Biochemist: The target is the bacterial spore germination immunoglobulin-like domain-containing protein from Brevibacillus, and the starting binder is a nanobody. Both are numbered sequentially along the chains shown.
Target sequence: MKEDSQQAFRDVKVAESTVTYTVTGKASVFEGTYQYAVKQNGKVVAEGFGTASKGGPEWGTFTQKITIPSSKLTKNQPLTVELFEIDQESGEMKNKMVLPLK
Starting nanobody: QVQLQESGGGLVQAGGSLRLSCAASGNILRVLRMGWYRQAPGKERELVAGISYLGSAKYADSVKGRFTISRDNAKNTVYLQMNSLKPEDTAVYYCAVLVLLRGLAGQSRRYWGQGTQVTVSS

In silico complex, binder last:
Amino acid sequence: MKEDSQQAFRDVKVAESTVTYTVTGKASVFEGTYQYAVKQNGKVVAEGFGTASKGGPEWGTFTQKITIPSSKLTKNQPLTVELFEIDQESGEMKNKMVLPLK
Amino acid sequence: QVQLQESGGGLVQAGGSLRLSCAASGNILRVLRMGWYRQAPGKERELVAGISYLGSAKYADSVKGRFTISRDNAKNTVYLQMNSLKPEDTAVYYCAVLVLLRGLAGQSRRYWGQGTQVTVSS
């Protein structure tokens, strides 16, 4: 055991800098393209796009890695992810799915 | 917060070519369908060509084989290459884009350019 370092540190803090989720599944969406949004307390904290292995009407697989800066999150509050597509002709959101994240 | 910059119109003789450009800028998450419409005097605005985010194109029958739509997603820019122009192609050409805005969870808005005159002389 080393005893010479017992008083070398002061005001030390450890903080998580990012949180990462992996969302997997199958999708049947136009051109295989879906959008995601992660929300907390109604606020979008992450968003982006992903691509399934096949476009609709076929079902493709997808893997979506979502990394969120911890500074955008409130501790001990629910997070959700929304998966959906936007109709490129009308602009309407379609096929929305909402899932809890931990 | 979105601006469209159109260019490339003008006067050209029949059989000639023009290339239209339209670039979108601003608080853009992604530009979805982009396209070109045209309106001749006394006529309704009509679709000329449209292109999806991944490049699936549609054309009016009157321009098939003569016009080519393309896009550069890194620049949020759509192009219309117009070859073998005819006097009946004379119109004001409007860029139209469907935009997803940042932070709005899939809410979209359609934007229109101010229009670019194309005149084809015989």
The structures and the effects of mutations discussed here are all computed, and no experiment has checked any of them. The first mutation is L54K, in CDR2. In the starting design, the binder's L54 packs against the target's E31 and also makes a backbone hydrogen bond to it. What does lysine do there?

Structural biologist: The L54K design scores above the starting one, so it becomes the incumbent. K54 keeps both the packing and the backbone hydrogen bond to the target's E31. Elsewhere, the binder's R30 gains a hydrogen bond to the target's T33, while L29 and L100 lose their packing on F49. The likely reason for the gain is charge: a positive side chain suits a site beside an acidic glutamate better than a greasy one does.

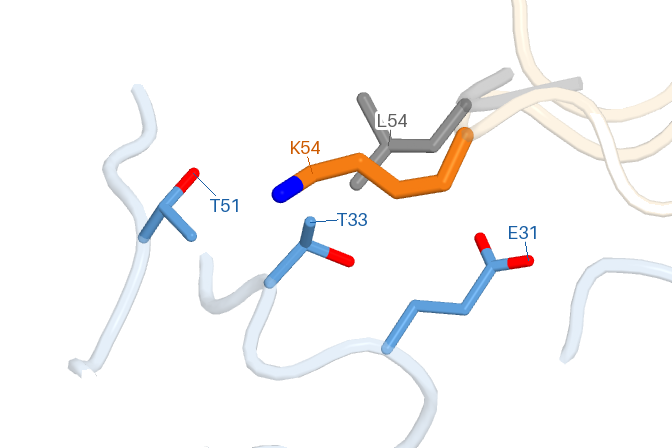
L54K, with the old side chain in gray, the new one in orange and the target's E31, T33 and T51 in blue. Each close-up shows one of several predicted models, with close polar atoms joined by dashes; the text goes by what most predictions agree on, which may be fewer bonds.

Biochemist: The next design carries three mutations: Y53D in CDR2, with L100N and A105K in CDR3. The binder's Y53 packs on the target's F49 and makes a backbone hydrogen bond to Q88. L100 packs on Q35 and I86, and A105 only grazes a patch that includes K39, E47 and F84. How does the trio fare?

Structural biologist: It is a far poorer predicted binder, and the incumbent stays. The model no longer places any of the three new side chains reliably against the target, so there are no new contacts to interpret. Two of the mutations swap apolar or aromatic surface for polar or charged groups, which probably costs packing on F49 and I86. Because the three arrive together, none can be blamed individually.

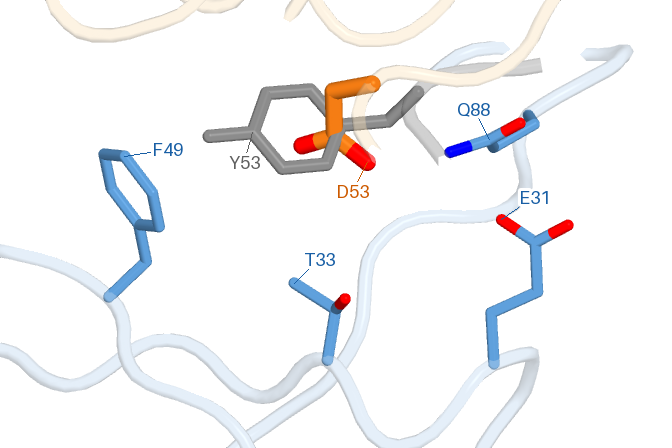
Y53D, shown with the target's E31, T33, F49 and Q88.

Biochemist: Now L98Y, alone, in CDR3. The binder's L98 packs on the target's Q88 and G91. Does a larger aromatic side chain work in its place?

Structural biologist: This mutation is expected to hurt badly, and L98 is retained. Y98 has no dependable position against the target in the model. Tyrosine is much bulkier than leucine, so a poor fit beside Q88 and G91 is a reasonable inference, though the missing pose leaves the details open.

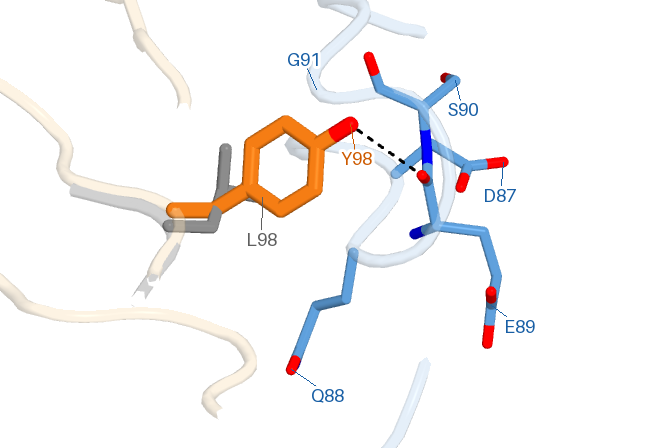
L98Y, shown with the target's D87, Q88, E89, S90 and G91.

Biochemist: Back in CDR2, K58Q removes a positive charge. The binder's K58 forms a salt bridge with the target's E89. How much does that matter?

Structural biologist: Hardly at all, by these predictions: the design scores level with the incumbent, which is kept. Q58 makes no lasting contact with the target, and the binder's R30 also loses its hydrogen bond to T33. One possible reason is that the binder's R33 also pairs with E89, so the acid is not left without a positive partner.

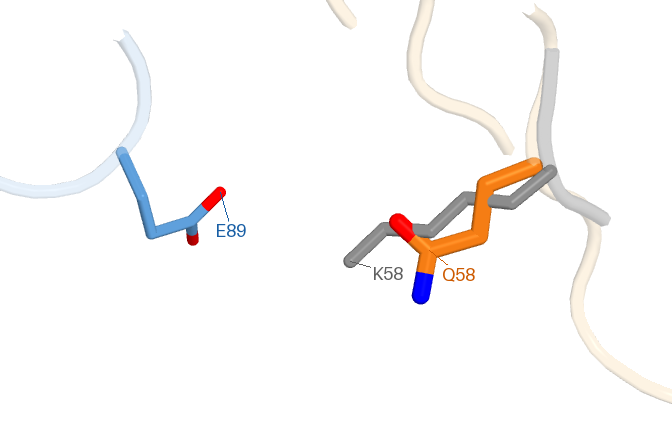
K58Q, shown with the target's E89.

Biochemist: Another triple follows: Y53F in CDR2, plus L100I and S108D in CDR3. In the incumbent, the binder's Y53 packs on the target's F49 and has its backbone hydrogen bond to Q88. L100 packs on Q35 and I86, and the side chain of S108 hydrogen-bonds to the backbone of G91. What happens?

Structural biologist: The design scores far below the incumbent and is set aside. F53 reproduces both of the tyrosine's contacts. I100 still packs on the target's I86 but no longer on Q35, and D108 rests against G91 without the serine's hydrogen bond. Those losses look modest beside so large a drop, so the contacts don't fully explain it, and the three mutations can't be separated here.

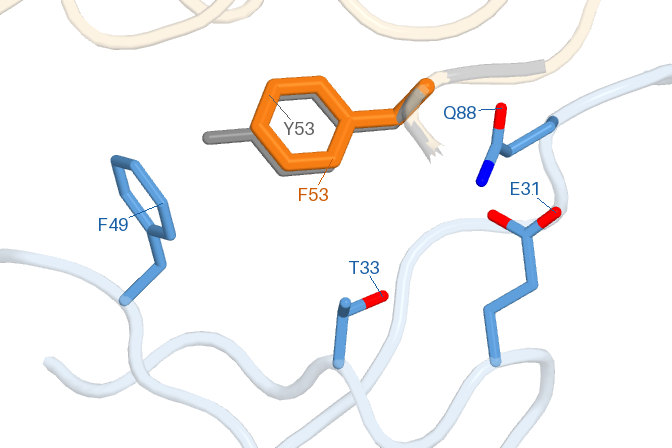
Y53F, shown with the target's E31, T33, F49 and Q88.

Biochemist: The next three all sit in CDR1: R30Y, L32Y and R33H. The binder's R30 hydrogen-bonds to the target's T33 and packs on T33 and F49. L32 packs on I86 and Q88. R33 has a salt bridge with E89, packing on Q88 and E89, and a backbone hydrogen bond to Q88. Can two tyrosines and a histidine take over?

Structural biologist: Together they make a far poorer predicted binder, so the incumbent stands. Y30 still packs on the target's T33 and F49, and Y32 even adds packing and a hydrogen bond to Q35. H33, however, makes only slight contact with Q88, and the binder's Y53 loses its backbone hydrogen bond there. Weaker engagement around Q88 and E89 may contribute, but this design alone can't say which mutation does the damage.

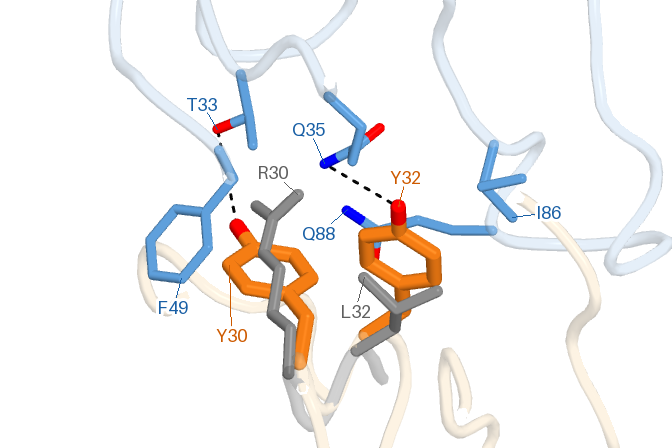
R30Y and L32Y, shown with the target's T33, Q35, F49, I86 and Q88.

Biochemist: Take position 30 by itself, then, with R30I. The arginine's contacts are the ones just described: a hydrogen bond to the target's T33 and packing on T33 and F49. Isoleucine gives up the charge.

Structural biologist: R30I is a better predicted binder and becomes the new incumbent. I30 packs on the target's F49 alone, and elsewhere the binder's S108 gains packing on G91. So the score rises although position 30 itself makes fewer contacts. A plausible reading is that a compact apolar side chain suits the face of a phenylalanine better than a charged one.

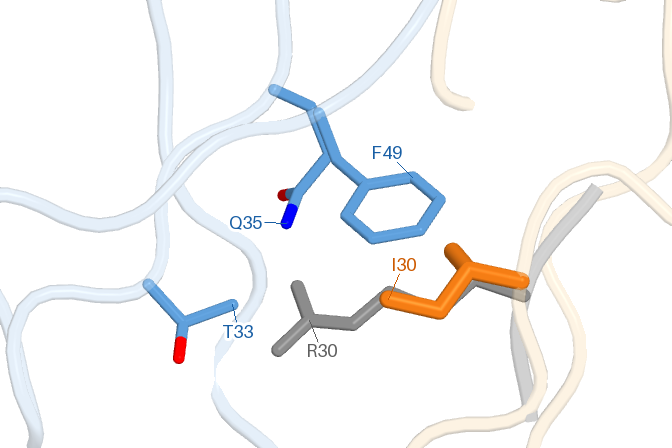
R30I, shown with the target's T33, Q35 and F49.

Biochemist: L32N tests polarity two residues along in CDR1. The binder's L32 packs on the target's I86 and Q88.

Structural biologist: Asparagine is expected to hurt a great deal here, and L32 stays. N32 keeps its packing on the target's Q88 but loses I86, and the binder's L29 lets go of G48. The probable cause is polarity: asparagine can't replace leucine's greasy contact with an isoleucine.

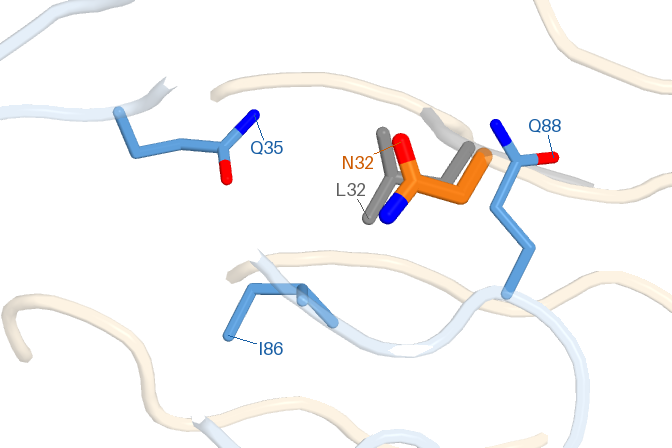
L32N, shown with the target's Q35, I86 and Q88.

Biochemist: Position 30 again, this time I30Y. The binder's I30 packs on the target's F49. Might an aromatic ring do as well against another ring?

Structural biologist: The design falls far below the incumbent, so I30 remains. Y30 still packs on the target's F49, and the only listed loss is the binder's S108 packing on G91. The contacts therefore explain little of the drop. Tyrosine's extra size or its polar hydroxyl may be unwelcome here, but that is only an inference.

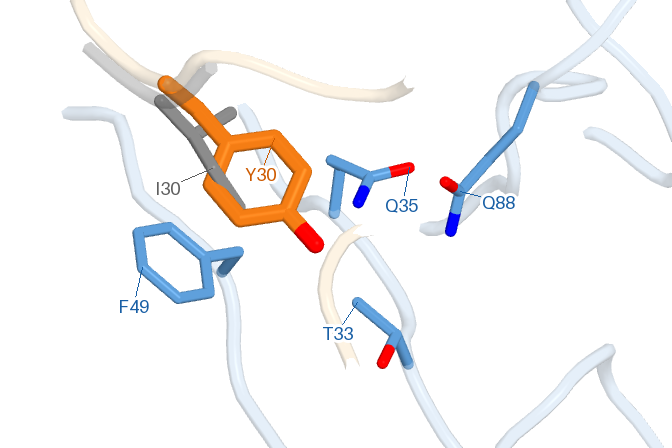
I30Y, shown with the target's T33, Q35, F49 and Q88.

Biochemist: R110D reverses a charge in CDR3. The side chain of the binder's R110 hydrogen-bonds to the backbone of the target's E89. Does an acid next to an acid cause trouble?

Structural biologist: The predictions show no real change, and the incumbent is kept. D110 has no stable contact with the target. The binder's R33 now hydrogen-bonds to the backbone of E89, though it gives up its salt bridge with that residue. That replacement hydrogen bond may help offset the loss of R110's.

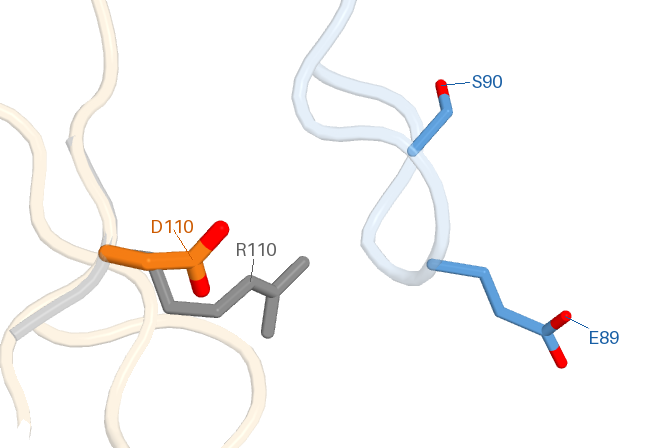
R110D, shown with the target's E89 and S90.

Biochemist: G106L puts a greasy side chain into CDR3, where the binder's G106 merely brushes the target's F84, I86 and M93. Does filling that space pay?

Structural biologist: It neither helps nor hurts noticeably, so G106 stays. L106 packs on the target's A37, K39, F84 and M93, and the neighboring A105 of the binder now packs on E47. That is clearly more contact without a better score. Perhaps the apolar gain is offset by placing leucine near the charged K39.

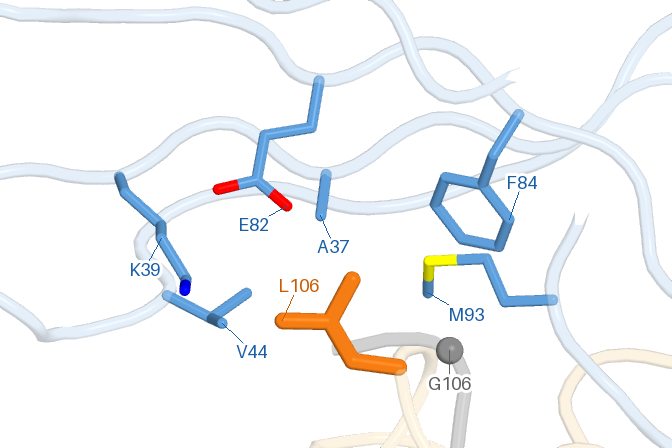
G106L, shown with the target's A37, K39, V44, E82, F84 and M93.

Biochemist: Three mutations come together next: Y53F in CDR2, with L101I and A105G in CDR3. In the incumbent, the binder's Y53 holds its backbone hydrogen bond to the target's Q88. L101 barely reaches E47, and A105 lightly touches a patch including K39, V44 and F84.

Structural biologist: This design scores above the incumbent and replaces it. F53 keeps the backbone hydrogen bond to the target's Q88 and packs on T33 and F49. I101 has no steady contact, G105 touches its patch as lightly as alanine did, and the binder's S108 loses its packing on G91. An apolar ring against F49 is an appealing explanation, but the gain belongs to the trio until something separates them.

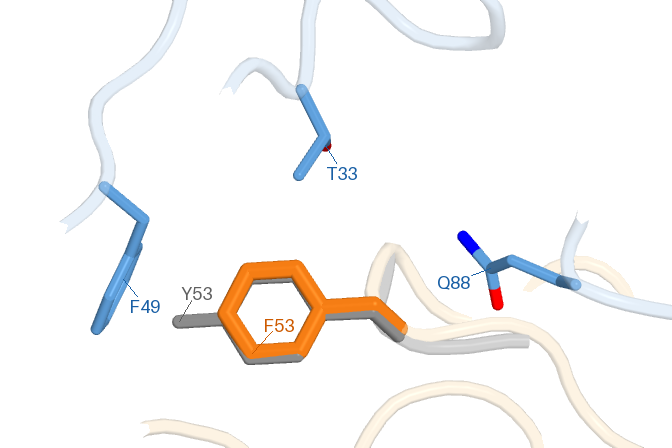
Y53F, shown with the target's T33, F49 and Q88.

Biochemist: F53Y does separate one of them, restoring the hydroxyl while I101 and G105 stay. The binder's F53 packs on the target's T33 and F49 and makes the backbone hydrogen bond to Q88.

Structural biologist: The two designs are predicted to bind about equally well, and the incumbent keeps F53. Y53 retains the backbone hydrogen bond to the target's Q88 but not the packing on T33 and F49. So the phenylalanine doesn't clearly account for the trio's gain, and the contacts don't show where else it comes from. Both residues are aromatic, which may be why either is accepted.

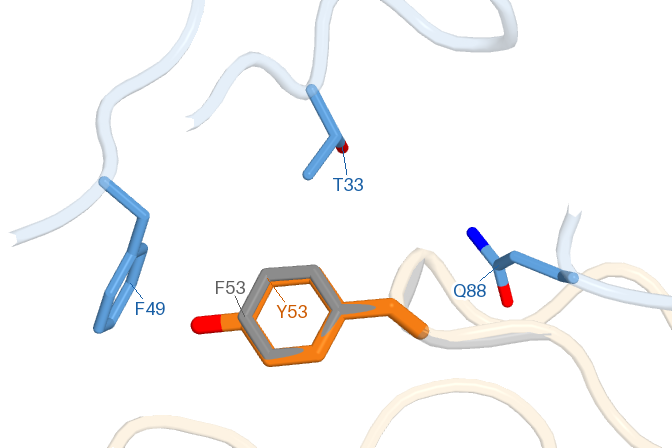
F53Y, shown with the target's T33, F49 and Q88.

Biochemist: G103D adds a negative charge in CDR3. The binder's G103 makes a backbone hydrogen bond to the target's E47, itself an acid.

Structural biologist: The score barely moves, and G103 is kept. D103 preserves the backbone hydrogen bond, though its charge now sits close to the like charge of the target's E47. Any repulsion may be balanced by that surviving hydrogen bond.

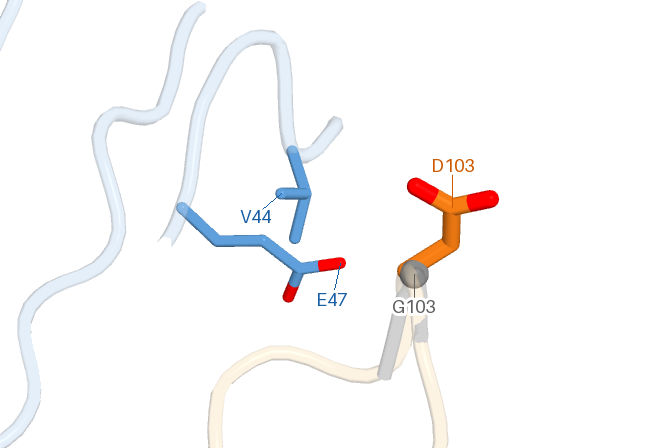
G103D, shown with the target's V44 and E47.

Biochemist: R33H now appears alone in CDR1. The binder's R33 has its salt bridge with the target's E89, packs on Q88 and E89, and makes a backbone hydrogen bond to Q88.

Structural biologist: Histidine performs on a par with arginine in the predictions, so R33 stays. H33 keeps the packing and backbone hydrogen bond to the target's Q88 but loses E89. The binder's K58 is still available to pair with that acid, which may soften the loss.

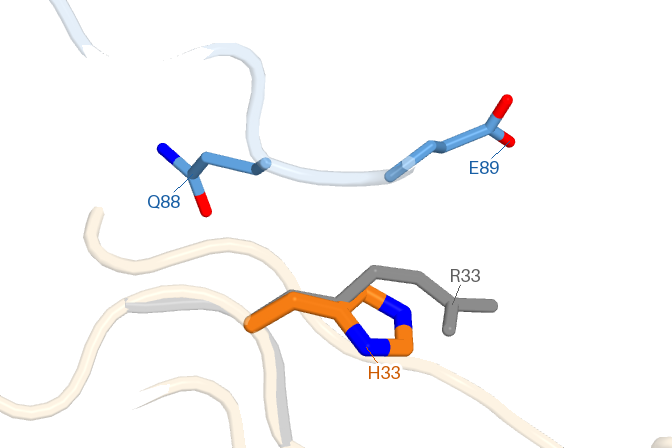
R33H, shown with the target's Q88 and E89.

Biochemist: And L98P, in CDR3? The binder's L98 packs on the target's Q88 and G91.

Structural biologist: Proline makes a far poorer predicted binder, and the incumbent keeps L98. P98 only skims the target's Q88 and loses G91. Proline offers a smaller, more rigid side chain, so lost packing is the likely problem.

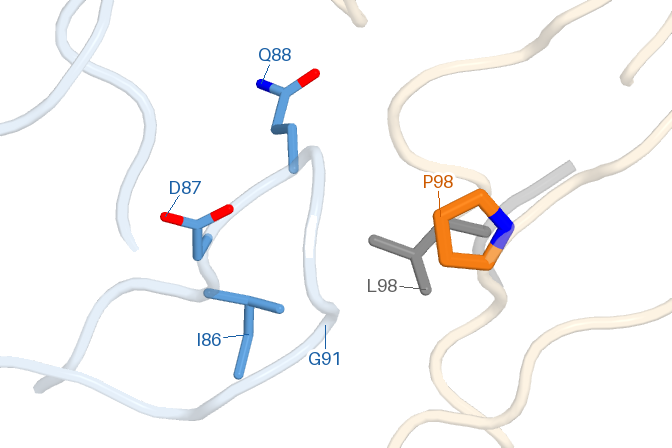
L98P, shown with the target's I86, D87, Q88 and G91.

Biochemist: Which design is the overall best, and how does it compare with the start?

Structural biologist: It is the incumbent carrying R30I, Y53F, L54K, L101I and A105G, and it is a far better predicted binder than the starting nanobody.
Final design: QVQLQESGGGLVQAGGSLRLSCAASGNILIVLRMGWYRQAPGKERELVAGISFKGSAKYADSVKGRFTISRDNAKNTVYLQMNSLKPEDTAVYYCAVLVLIRGLGGQSRRYWGQGTQVTVSS

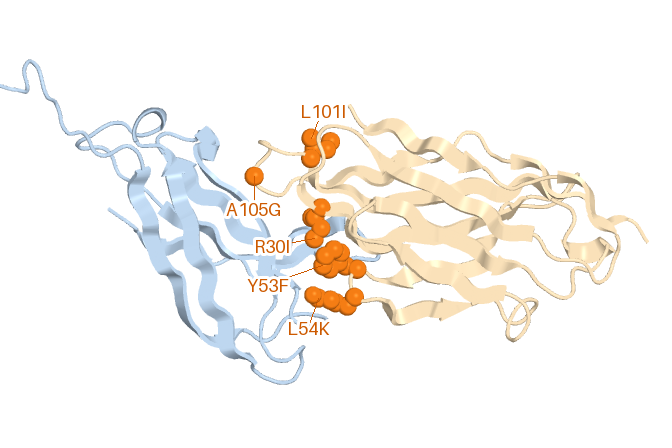
The whole final complex, with the target in pale blue, the binder in pale orange and the side chains that differ from the start as orange spheres.

Biochemist: So what does this target want from a binder?

Structural biologist: The predictions favor a greasy core with charge at its edge. Leucine at binder position 98 suits the target's Q88 and G91, and both tyrosine and proline are expected to hurt there. Leucine at 32 covers I86 and Q88; asparagine alone costs a lot, and tyrosine appears only in a failed trio. At 30, facing F49, isoleucine is preferred to arginine, and tyrosine is best avoided.

Position 53 accepts phenylalanine or tyrosine, while aspartate is tried only within a failed trio. Leucine at 100 packs on Q35 and I86 and seems worth keeping, though its replacements are never tested alone. The same doubt covers S108. Lysine at 54 suits the acidic E31.

Around E89, R33, K58 and R110 each tolerate a single replacement, but losing several at once is untested. Positions 103 and 106 also look permissive: extra contact there brings no predicted gain.